# Mutating a minibinder against RadC

An arginine stands at one edge of this site on the bacterial DNA repair protein RadC, placing a positive charge beside a patch of leucine, valine and isoleucine spread over two helices. The binder is a helical miniprotein of 74 residues.

Target sequence: MLRARFQRGKKLDCSADAKDYVILTLGDRDHEAFACLFLDTRHRVIRCDLMATGSLAEAQVYPREVVKRALLYNAAAVIFAHNHPSGVAEPSKGDKALTDRLASALQLIDVQVLDHLVVGGDETVSFADRGML

Starting binder: SEEVLRQAQYYKGLFPDMTVSEDELDTALRRFDGKSLAQTEAFFSKIFNSDLLEDEVKGLAGIYYLRYLRRRNA

Computed backbone of the complex, before any changes:
Amino acid sequence: MLRARFQRGKKLDCSADAKDYVILTLGDRDHEAFACLFLDTRHRVIRCDLMATGSLAEAQVYPREVVKRALLYNAAAVIFAHNHPSGVAEPSKGDKALTDRLASALQLIDVQVLDHLVVGGDETVSFADRGML
Amino acid sequence: SEEVLRQAQYYKGLFPDMTVSEDELDTALRRFDGKSLAQTEAFFSKIFNSDLLEDEVKGLAGIYYLRYLRRRNA
């Protein structure tokens, strides 16, 4: 079962494993959702938390909550993921701006942002692959 | 150091209802396994002195630092 592959202690080797997980978790949603994959020093998944649902234009993802959870979980790294119900996986300027704000806050606690994955239907776009990190 | 301790007490005191379970504290403090006191205090000093991090985050850090010291002195 794919969920079992990403339980605590499962290492995410590369973007392919993360993309598969994100598609299965976010791909069928009717509304936008933003999730954080919190990873340990060996890049194993500690938790996948749904941080916000609804329009990202409303700025419902708060850096303080992401930072608090990263501290609480003793995360070494994070991967962000969200979906566009439209089916278009193209990142927006707002997505980039949010990613930059979160990365700046997480850097202060020595937590690396490895990627931000945008899901649109069966498509996934990686910020890392696009050089947007 | 005395300054990091003062900051931890101050920020923790701003959030008297904030609690962290023992399991969560144990997990969080493993970050400092193998680190010197100086390295650990540099981490907390960076948080307490940040202009980017909100007081609630600093309050959580205060709880962690005070527990770290208690364990170190035991």

All structures and binding effects here are predictions from modelled interfaces, not measurements.

At the start, the binder's Phe43, Ile47, Leu52, Leu53, Val57, Leu60 and Tyr64 cover the target's Val67, Leu71, Leu108 and Ile109. Around them, polar binder residues meet the target's Arg64, Lys68, Asn74 and Asp110. Each step mutates the baseline, meaning the best binder so far, and is compared with it.

## Step 1: Ala28Leu

The computed read on Ala28Leu is a probable loss in affinity. Ala28, in binder helix 2, only grazes the target's Leu71, Leu72 and Asn74. Leucine may need more room than this gap offers, though the variant cannot be placed reliably on the target. The starting design remains the baseline.

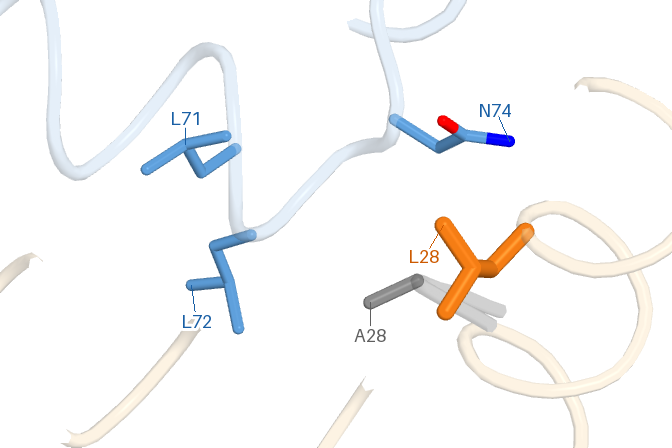
Ala28Leu, with the old side chain in gray, the new one in orange and the target's Leu71, Leu72 and Asn74 in blue. Dashes in these pictures mark polar contacts in a single prediction; the text goes by what most predictions agree on, which may be fewer bonds.

## Step 2: Glu24Arg/Glu56Gln

Taken as a pair, Glu24Arg/Glu56Gln appears to disfavor predicted binding and is dropped. In binder helix 2, Glu24 rests against the target's Leu72, while Glu56 in helix 4 forms a salt bridge with the target's Lys68. Glutamine cannot keep that charge pairing, but this step does not separate the two effects.

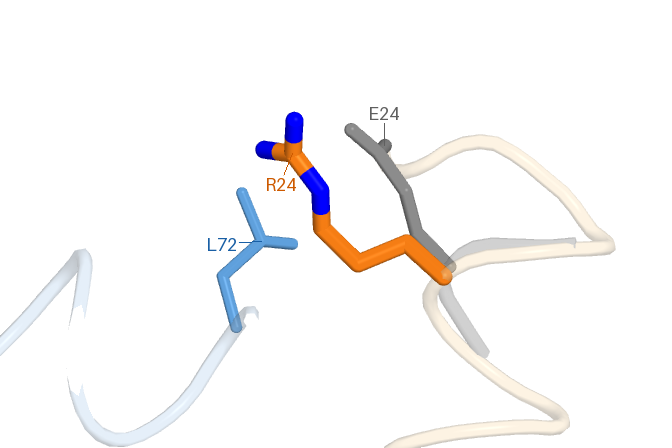
Glu24Arg beside the target's Leu72, with the variant laid onto the baseline's pose.

## Step 3: Glu54Tyr

Given Glu54Tyr, predicted binding drops. Glu54, in the loop before binder helix 4, lies along the target's Arg64 and forms a salt bridge with it. Tyrosine has no negative charge to offer the arginine, which may contribute to the loss. Glutamate stays.

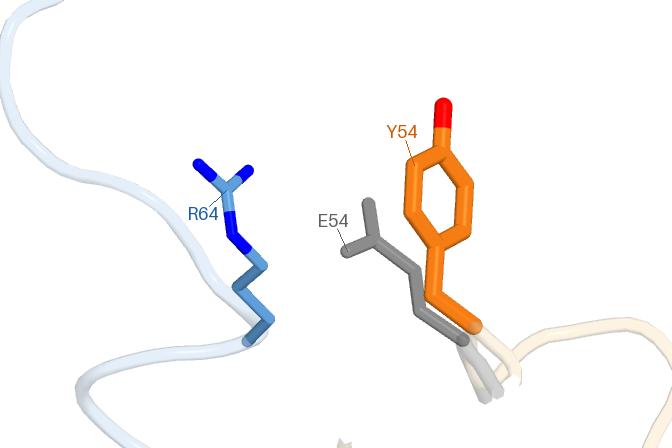
Glu54Tyr near the target's Arg64, overlaid on the baseline's pose.

## Step 4: Lys46Arg/Val57Trp

On evaluation, Lys46Arg/Val57Trp hurts predicted binding. Lys46, in binder helix 3, pairs with the target's Asp110 and hydrogen-bonds to its Leu108 backbone. Val57, in binder helix 4, sits against the target's Arg64 and Val67. Tryptophan could be too bulky there, but either mutation may be responsible, and neither is kept.

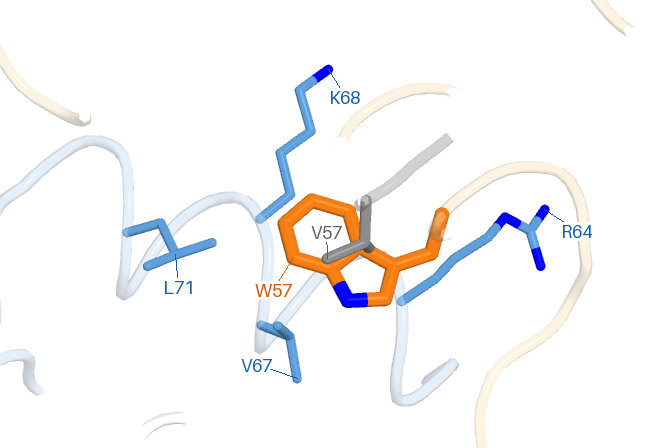
Val57Trp among the target's Arg64, Val67, Lys68 and Leu71.

## Step 5: Glu24Asp/Ala28Phe

For Glu24Asp/Ala28Phe, the prediction is a probable loss in affinity, so the baseline stands. Both residues face the target's Leu72 from binder helix 2. Aspartate shortens one side chain while phenylalanine greatly enlarges the other. Crowding at position 28 would agree with step 1, although the pair cannot establish it.

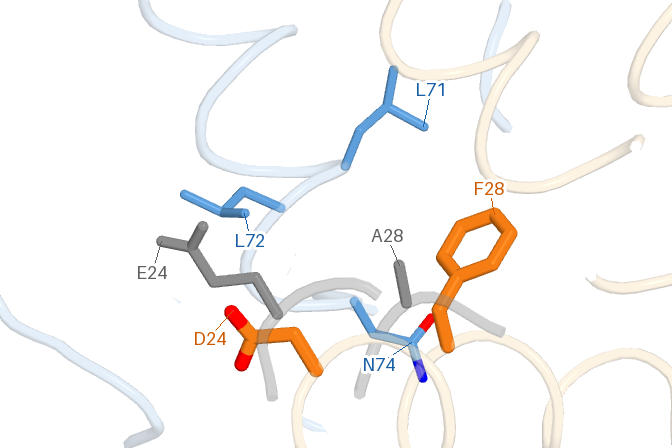
Ala28Phe and Glu24Asp with the target's Leu71, Leu72 and Asn74.

## Step 6: Thr27Gln

Taken on its own, Thr27Gln appears to disfavor modelled binding and is set aside. Thr27, in binder helix 2, touches the target's Tyr73, and its backbone hydrogen-bonds to the target's Asn74. Glutamine is longer and more flexible, but with no dependable structure for this complex, the contacts leave the loss unexplained.

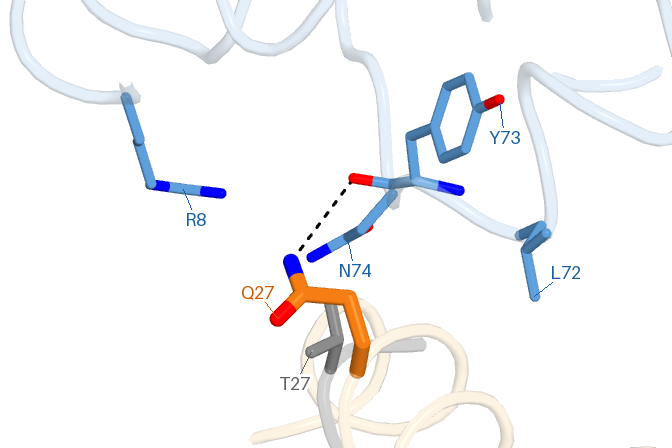
Thr27Gln with the target's Arg8, Leu72, Tyr73 and Asn74.

## Step 7: Glu24Arg

With Glu24Arg alone, expected binding falls, so this mutation is unfavorable even without its partner from step 2. It replaces the glutamate lying against the target's Leu72 with a longer, positive side chain, which may suit this already basic target helix poorly. The binder keeps Glu24.

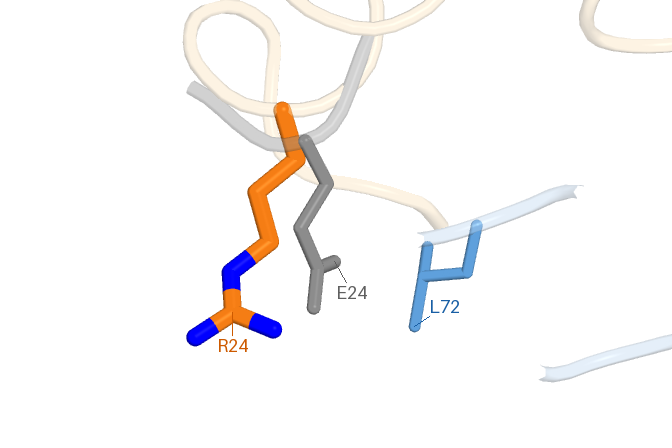
Glu24Arg superimposed on the baseline's pose, next to the target's Leu72.

## Step 8: Glu56Asp/Tyr64Trp

When evaluated, Glu56Asp/Tyr64Trp neither clearly helps nor hurts predicted binding. In binder helix 4, Asp56 loses the salt bridge to the target's Lys68, but escapes the like charge of its Glu65 and touches its Arg64. Trp64 covers the target's Leu71 as tyrosine does.

Elsewhere, the binder's Thr27 and Arg31 lose contacts with the target's Asn74, and the binder's Leu53 leaves the target's Val67. Gains and losses may cancel, and the baseline is unchanged.

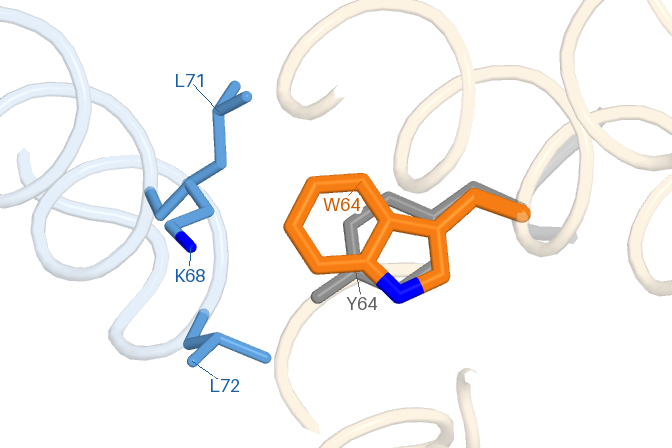
Tyr64Trp with the target's Lys68, Leu71 and Leu72.

## Step 9: Ala28Glu/Glu56His

The modelled verdict on Ala28Glu/Glu56His is a probable loss in affinity. Glutamate brings bulk and charge close to the target's Leu71 and Leu72, while histidine removes the acid that pairs with its Lys68. Either could be costly, and both are discarded.

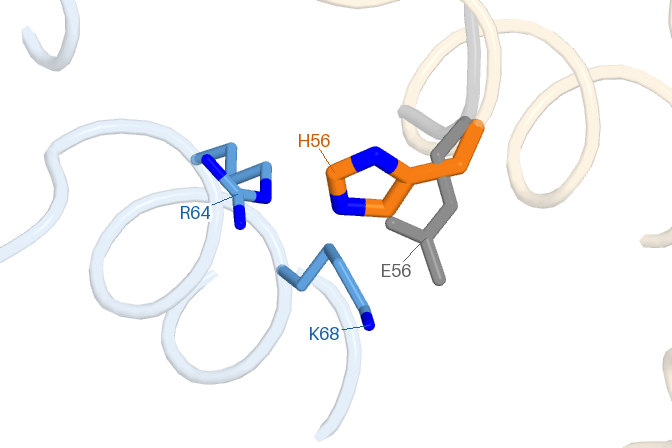
Glu56His near the target's Arg64 and Lys68, laid onto the baseline's pose.

## Step 10: Lys46Gln

By itself, Lys46Gln appears to favor predicted binding strongly. Like lysine, glutamine at this helix 3 position lies against the target's Leu108 and hydrogen-bonds to its backbone, but the salt bridge to the target's Asp110 is gone. A neutral amide may supply the hydrogen bond at a lower cost in shedding water.

The binder's Glu56 also gains a salt bridge with the target's Arg64. Meanwhile, binder Arg31 loses its hydrogen bond to target Asn74, and binder Leu60 loses contact with target Leu71. This variant becomes the baseline.

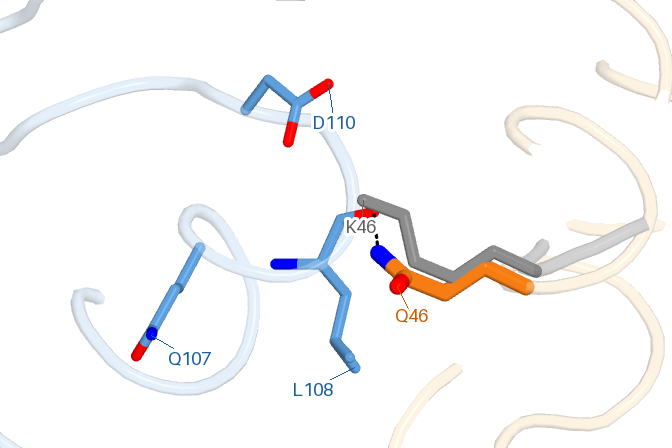
Lys46Gln with the target's Gln107, Leu108 and Asp110.

## Step 11: Met18Leu/Thr27Glu

Given Met18Leu/Thr27Glu, predicted binding drops far below the new baseline, and neither mutation is kept. Met18 lies in a binder loop with no persistent target contact, whereas Thr27 leans on the target's Tyr73. Only the second mutation alters the interface directly, though the first could affect the fold.

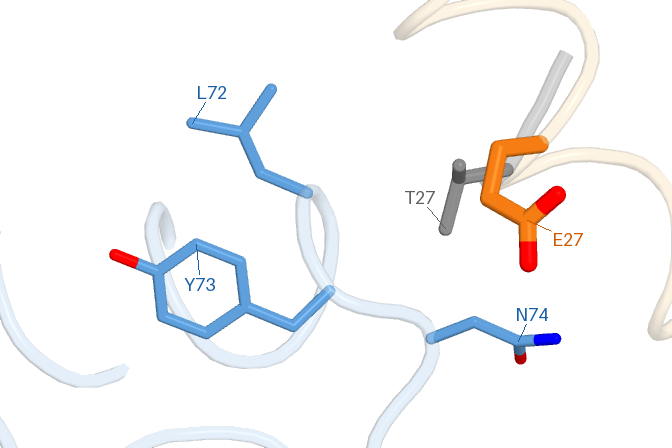
Thr27Glu overlaid on the baseline's pose, with the target's Leu72, Tyr73 and Asn74.

## Step 12: Thr27Glu

Evaluated alone, Thr27Glu greatly hurts computed binding, so a large loss does not require Met18Leu. A longer, charged side chain replaces the compact threonine beside the target's Tyr73. No trustworthy arrangement emerges to show why this baseline tolerates it poorly, and the variant is dropped.

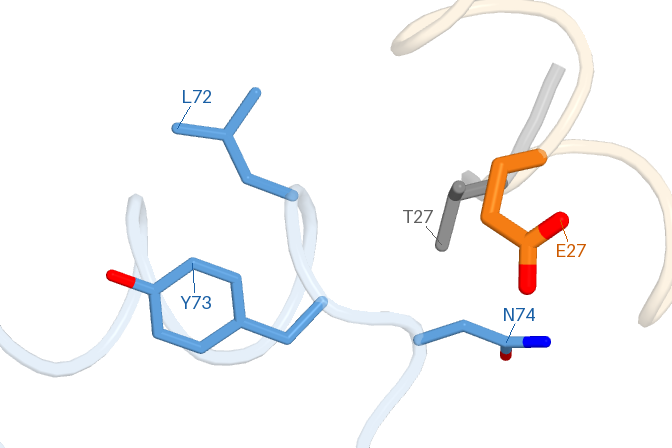
Thr27Glu beside the target's Leu72, Tyr73 and Asn74, shown in the baseline's pose.

## Step 13: Glu54Asp

The computed read on Glu54Asp is probably a large loss in affinity, so Glu54 stays. Aspartate keeps the charge that pairs with the target's Arg64 but is one carbon shorter. Together with step 3, this suggests that the binder loop needs reach as well as negative charge.

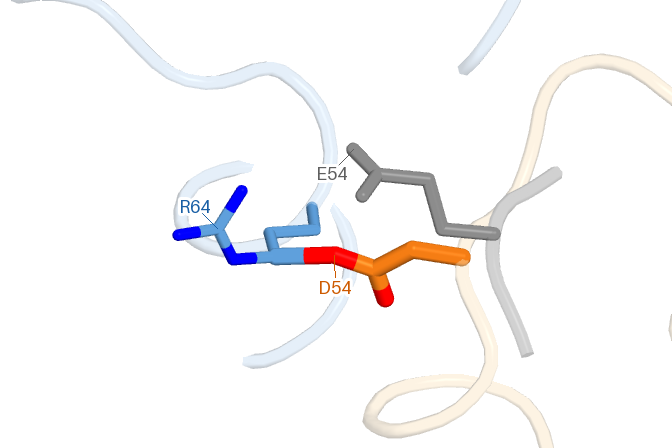
Glu54Asp opposite the target's Arg64.

## Step 14: Leu37Glu

Taken on its own, Leu37Glu appears to disfavor predicted binding strongly and is not retained. Neither side chain at this helix 3 position makes lasting contact with the target. Even so, the target's Leu72 exchanges the binder's Glu24 for its Val20 and Tyr64, with the tyrosine also hydrogen-bonding to the Leu72 backbone. These contacts do not explain the loss, but a charge in place of leucine may disturb the binder's own packing.

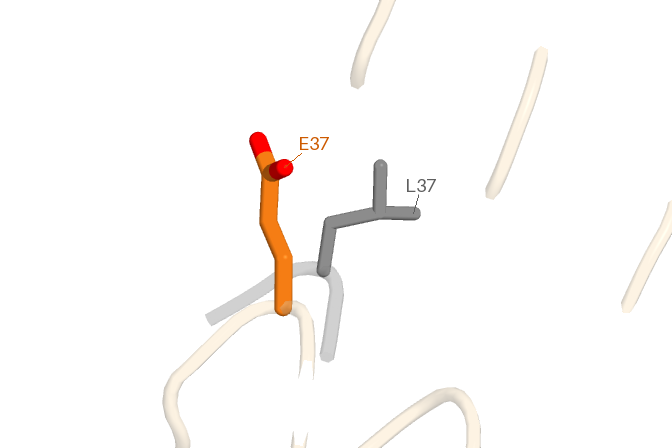
Leu37Glu, with no target residue close enough to be drawn.

## Step 15: Leu53Thr/Tyr64Leu

With Leu53Thr/Tyr64Leu, expected binding falls sharply, and the baseline holds. Leu53 reaches from a binder loop to the target's Val67, Ala105 and Leu108, a nonpolar patch that the smaller, polar threonine would probably cover less well. Tyr64Leu removes the ring resting on the target's Leu71. Their shares of the loss are unknown.

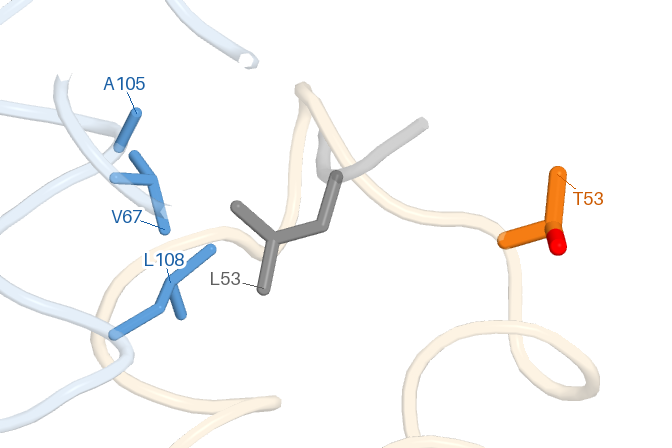
Leu53Thr laid onto the baseline's pose, with the target's Val67, Ala105 and Leu108.

## Step 16: Thr27Glu/Gln46Arg

On evaluation, Thr27Glu/Gln46Arg badly hurts predicted binding and is discarded. It replaces the threonine against the target's Tyr73 and restores a positive charge beside the target's Leu108. Since Thr27Glu alone causes a large loss on this baseline, the result says little about arginine.

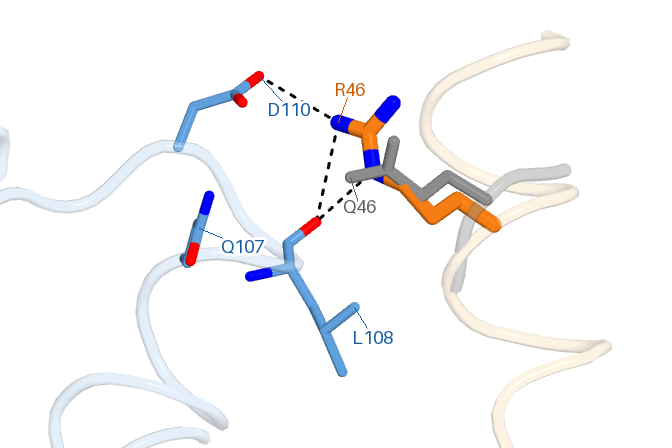
Gln46Arg with the target's Gln107, Leu108 and Asp110.

## Step 17: Leu60Tyr

For Leu60Tyr, the prediction is probably a large loss in affinity. Leu60, in binder helix 4, lies against the target's Lys68, whose hydrocarbon stem suits a nonpolar neighbor. A rigid ring with a hydroxyl may not fit there, although the variant's placement is too uncertain to confirm this. Leucine stays.

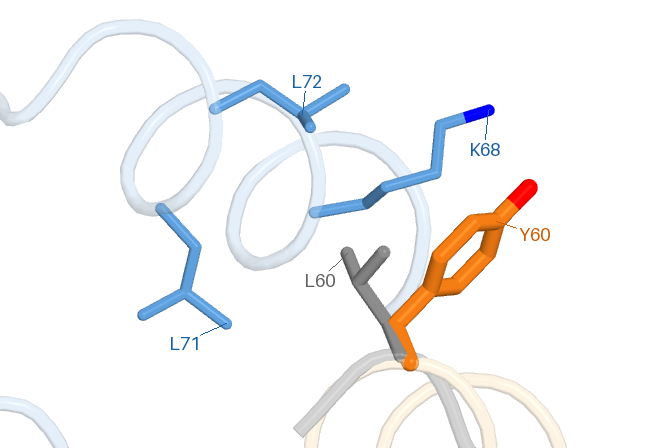
Leu60Tyr among the target's Lys68, Leu71 and Leu72.

## Step 18: Glu24Val/Glu54Tyr

Taken together, Glu24Val/Glu54Tyr appears to disfavor modelled binding strongly, leaving the baseline in place. Valine shortens the side chain facing the target's Leu72 and is less suited to a helix. Tyrosine forfeits the salt bridge to the target's Arg64. That mutation is already unfavorable in step 3, while valine's own effect is unresolved.

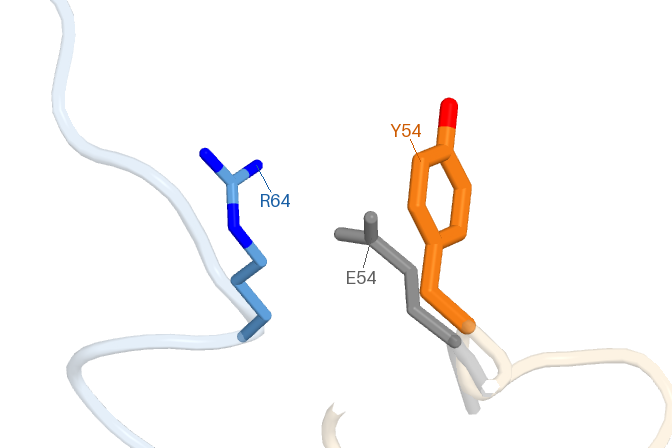
Glu54Tyr superimposed on the baseline's pose, beside the target's Arg64.

## Step 19: Thr27Glu/Tyr64Leu

Given Thr27Glu/Tyr64Leu, predicted binding rises sharply, and both mutations join the baseline. Where threonine touches the target's Tyr73, Glu27 lies against the target's Asn74 and hydrogen-bonds to it, a natural pairing of carboxylate and amide. The binder's Leu64 only brushes the target's Leu71. However, the binder's Ala28 and Leu60 now both press against the target's Leu72, and Leu60 regains the target's Leu71.

Thr27Glu alone is strongly unfavorable and Tyr64Leu is never tried alone, so the credit goes to the pair. One reading is that removing the ring lets binder helices 2 and 4 settle differently, giving glutamate a partner.

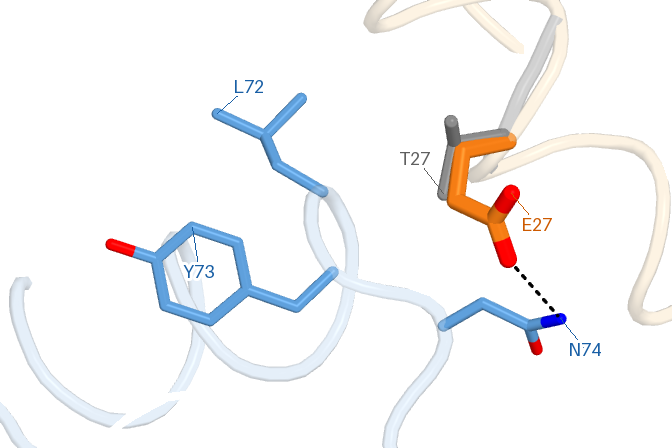
Thr27Glu with the target's Leu72, Tyr73 and Asn74.

## Thr27Glu/Lys46Gln/Tyr64Leu

The best design overall carries these three mutations and is predicted to bind far better than the start, with a confidently modelled interface.

Final binder: SEEVLRQAQYYKGLFPDMTVSEDELDEALRRFDGKSLAQTEAFFSQIFNSDLLEDEVKGLAGILYLRYLRRRNA

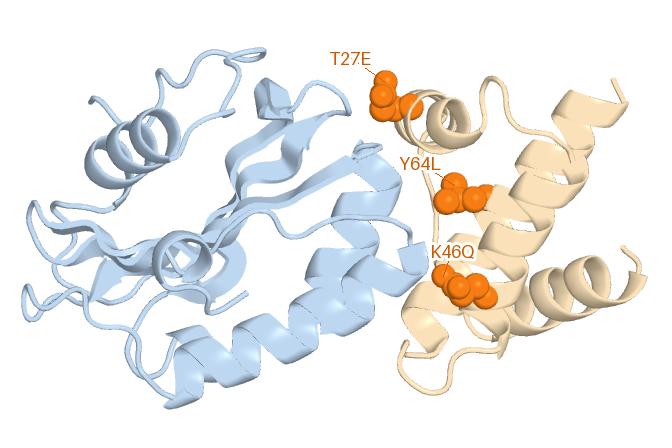
The whole final complex, with the target in pale blue, the binder in pale orange and its Glu27, Gln46 and Leu64 side chains as orange spheres.

## What RadC wants from a binder

The predictions favor a nonpolar center. The binder's Phe43 and Ile47 cover the target's Ile109, binder Leu52 and Leu53 cover target Ala105 and Leu108, and binder Val57 meets target Val67. The binder's Leu60 spans the target's Lys68, Leu71 and Leu72, with a small Ala28 alongside. Binder positions 43, 47 and 52 are never mutated, and 53 and 57 only in pairs, so their roles rest mainly on modelled contacts.

At the rim, the predictions favor long acidic side chains toward the target's Arg64 and Lys68, most clearly the binder's Glu54 and less strictly its Glu56. At binder position 46, they prefer glutamine to lysine for the hydrogen bond to the target's Leu108 backbone, even at the price of a salt bridge. The binder's Arg31 hydrogen-bonds to the backbone of the target's Ala70 and Ala75, while binder Glu27 engages target Asn74 when accompanied by leucine at binder position 64.

In the binder, the predictions argue against added bulk at 28 or 60, arginine at 24, a shorter or uncharged residue at 54, and glutamate at 37. They also disfavor glutamine or glutamate at 27 while Tyr64 remains, so those two positions are best judged together.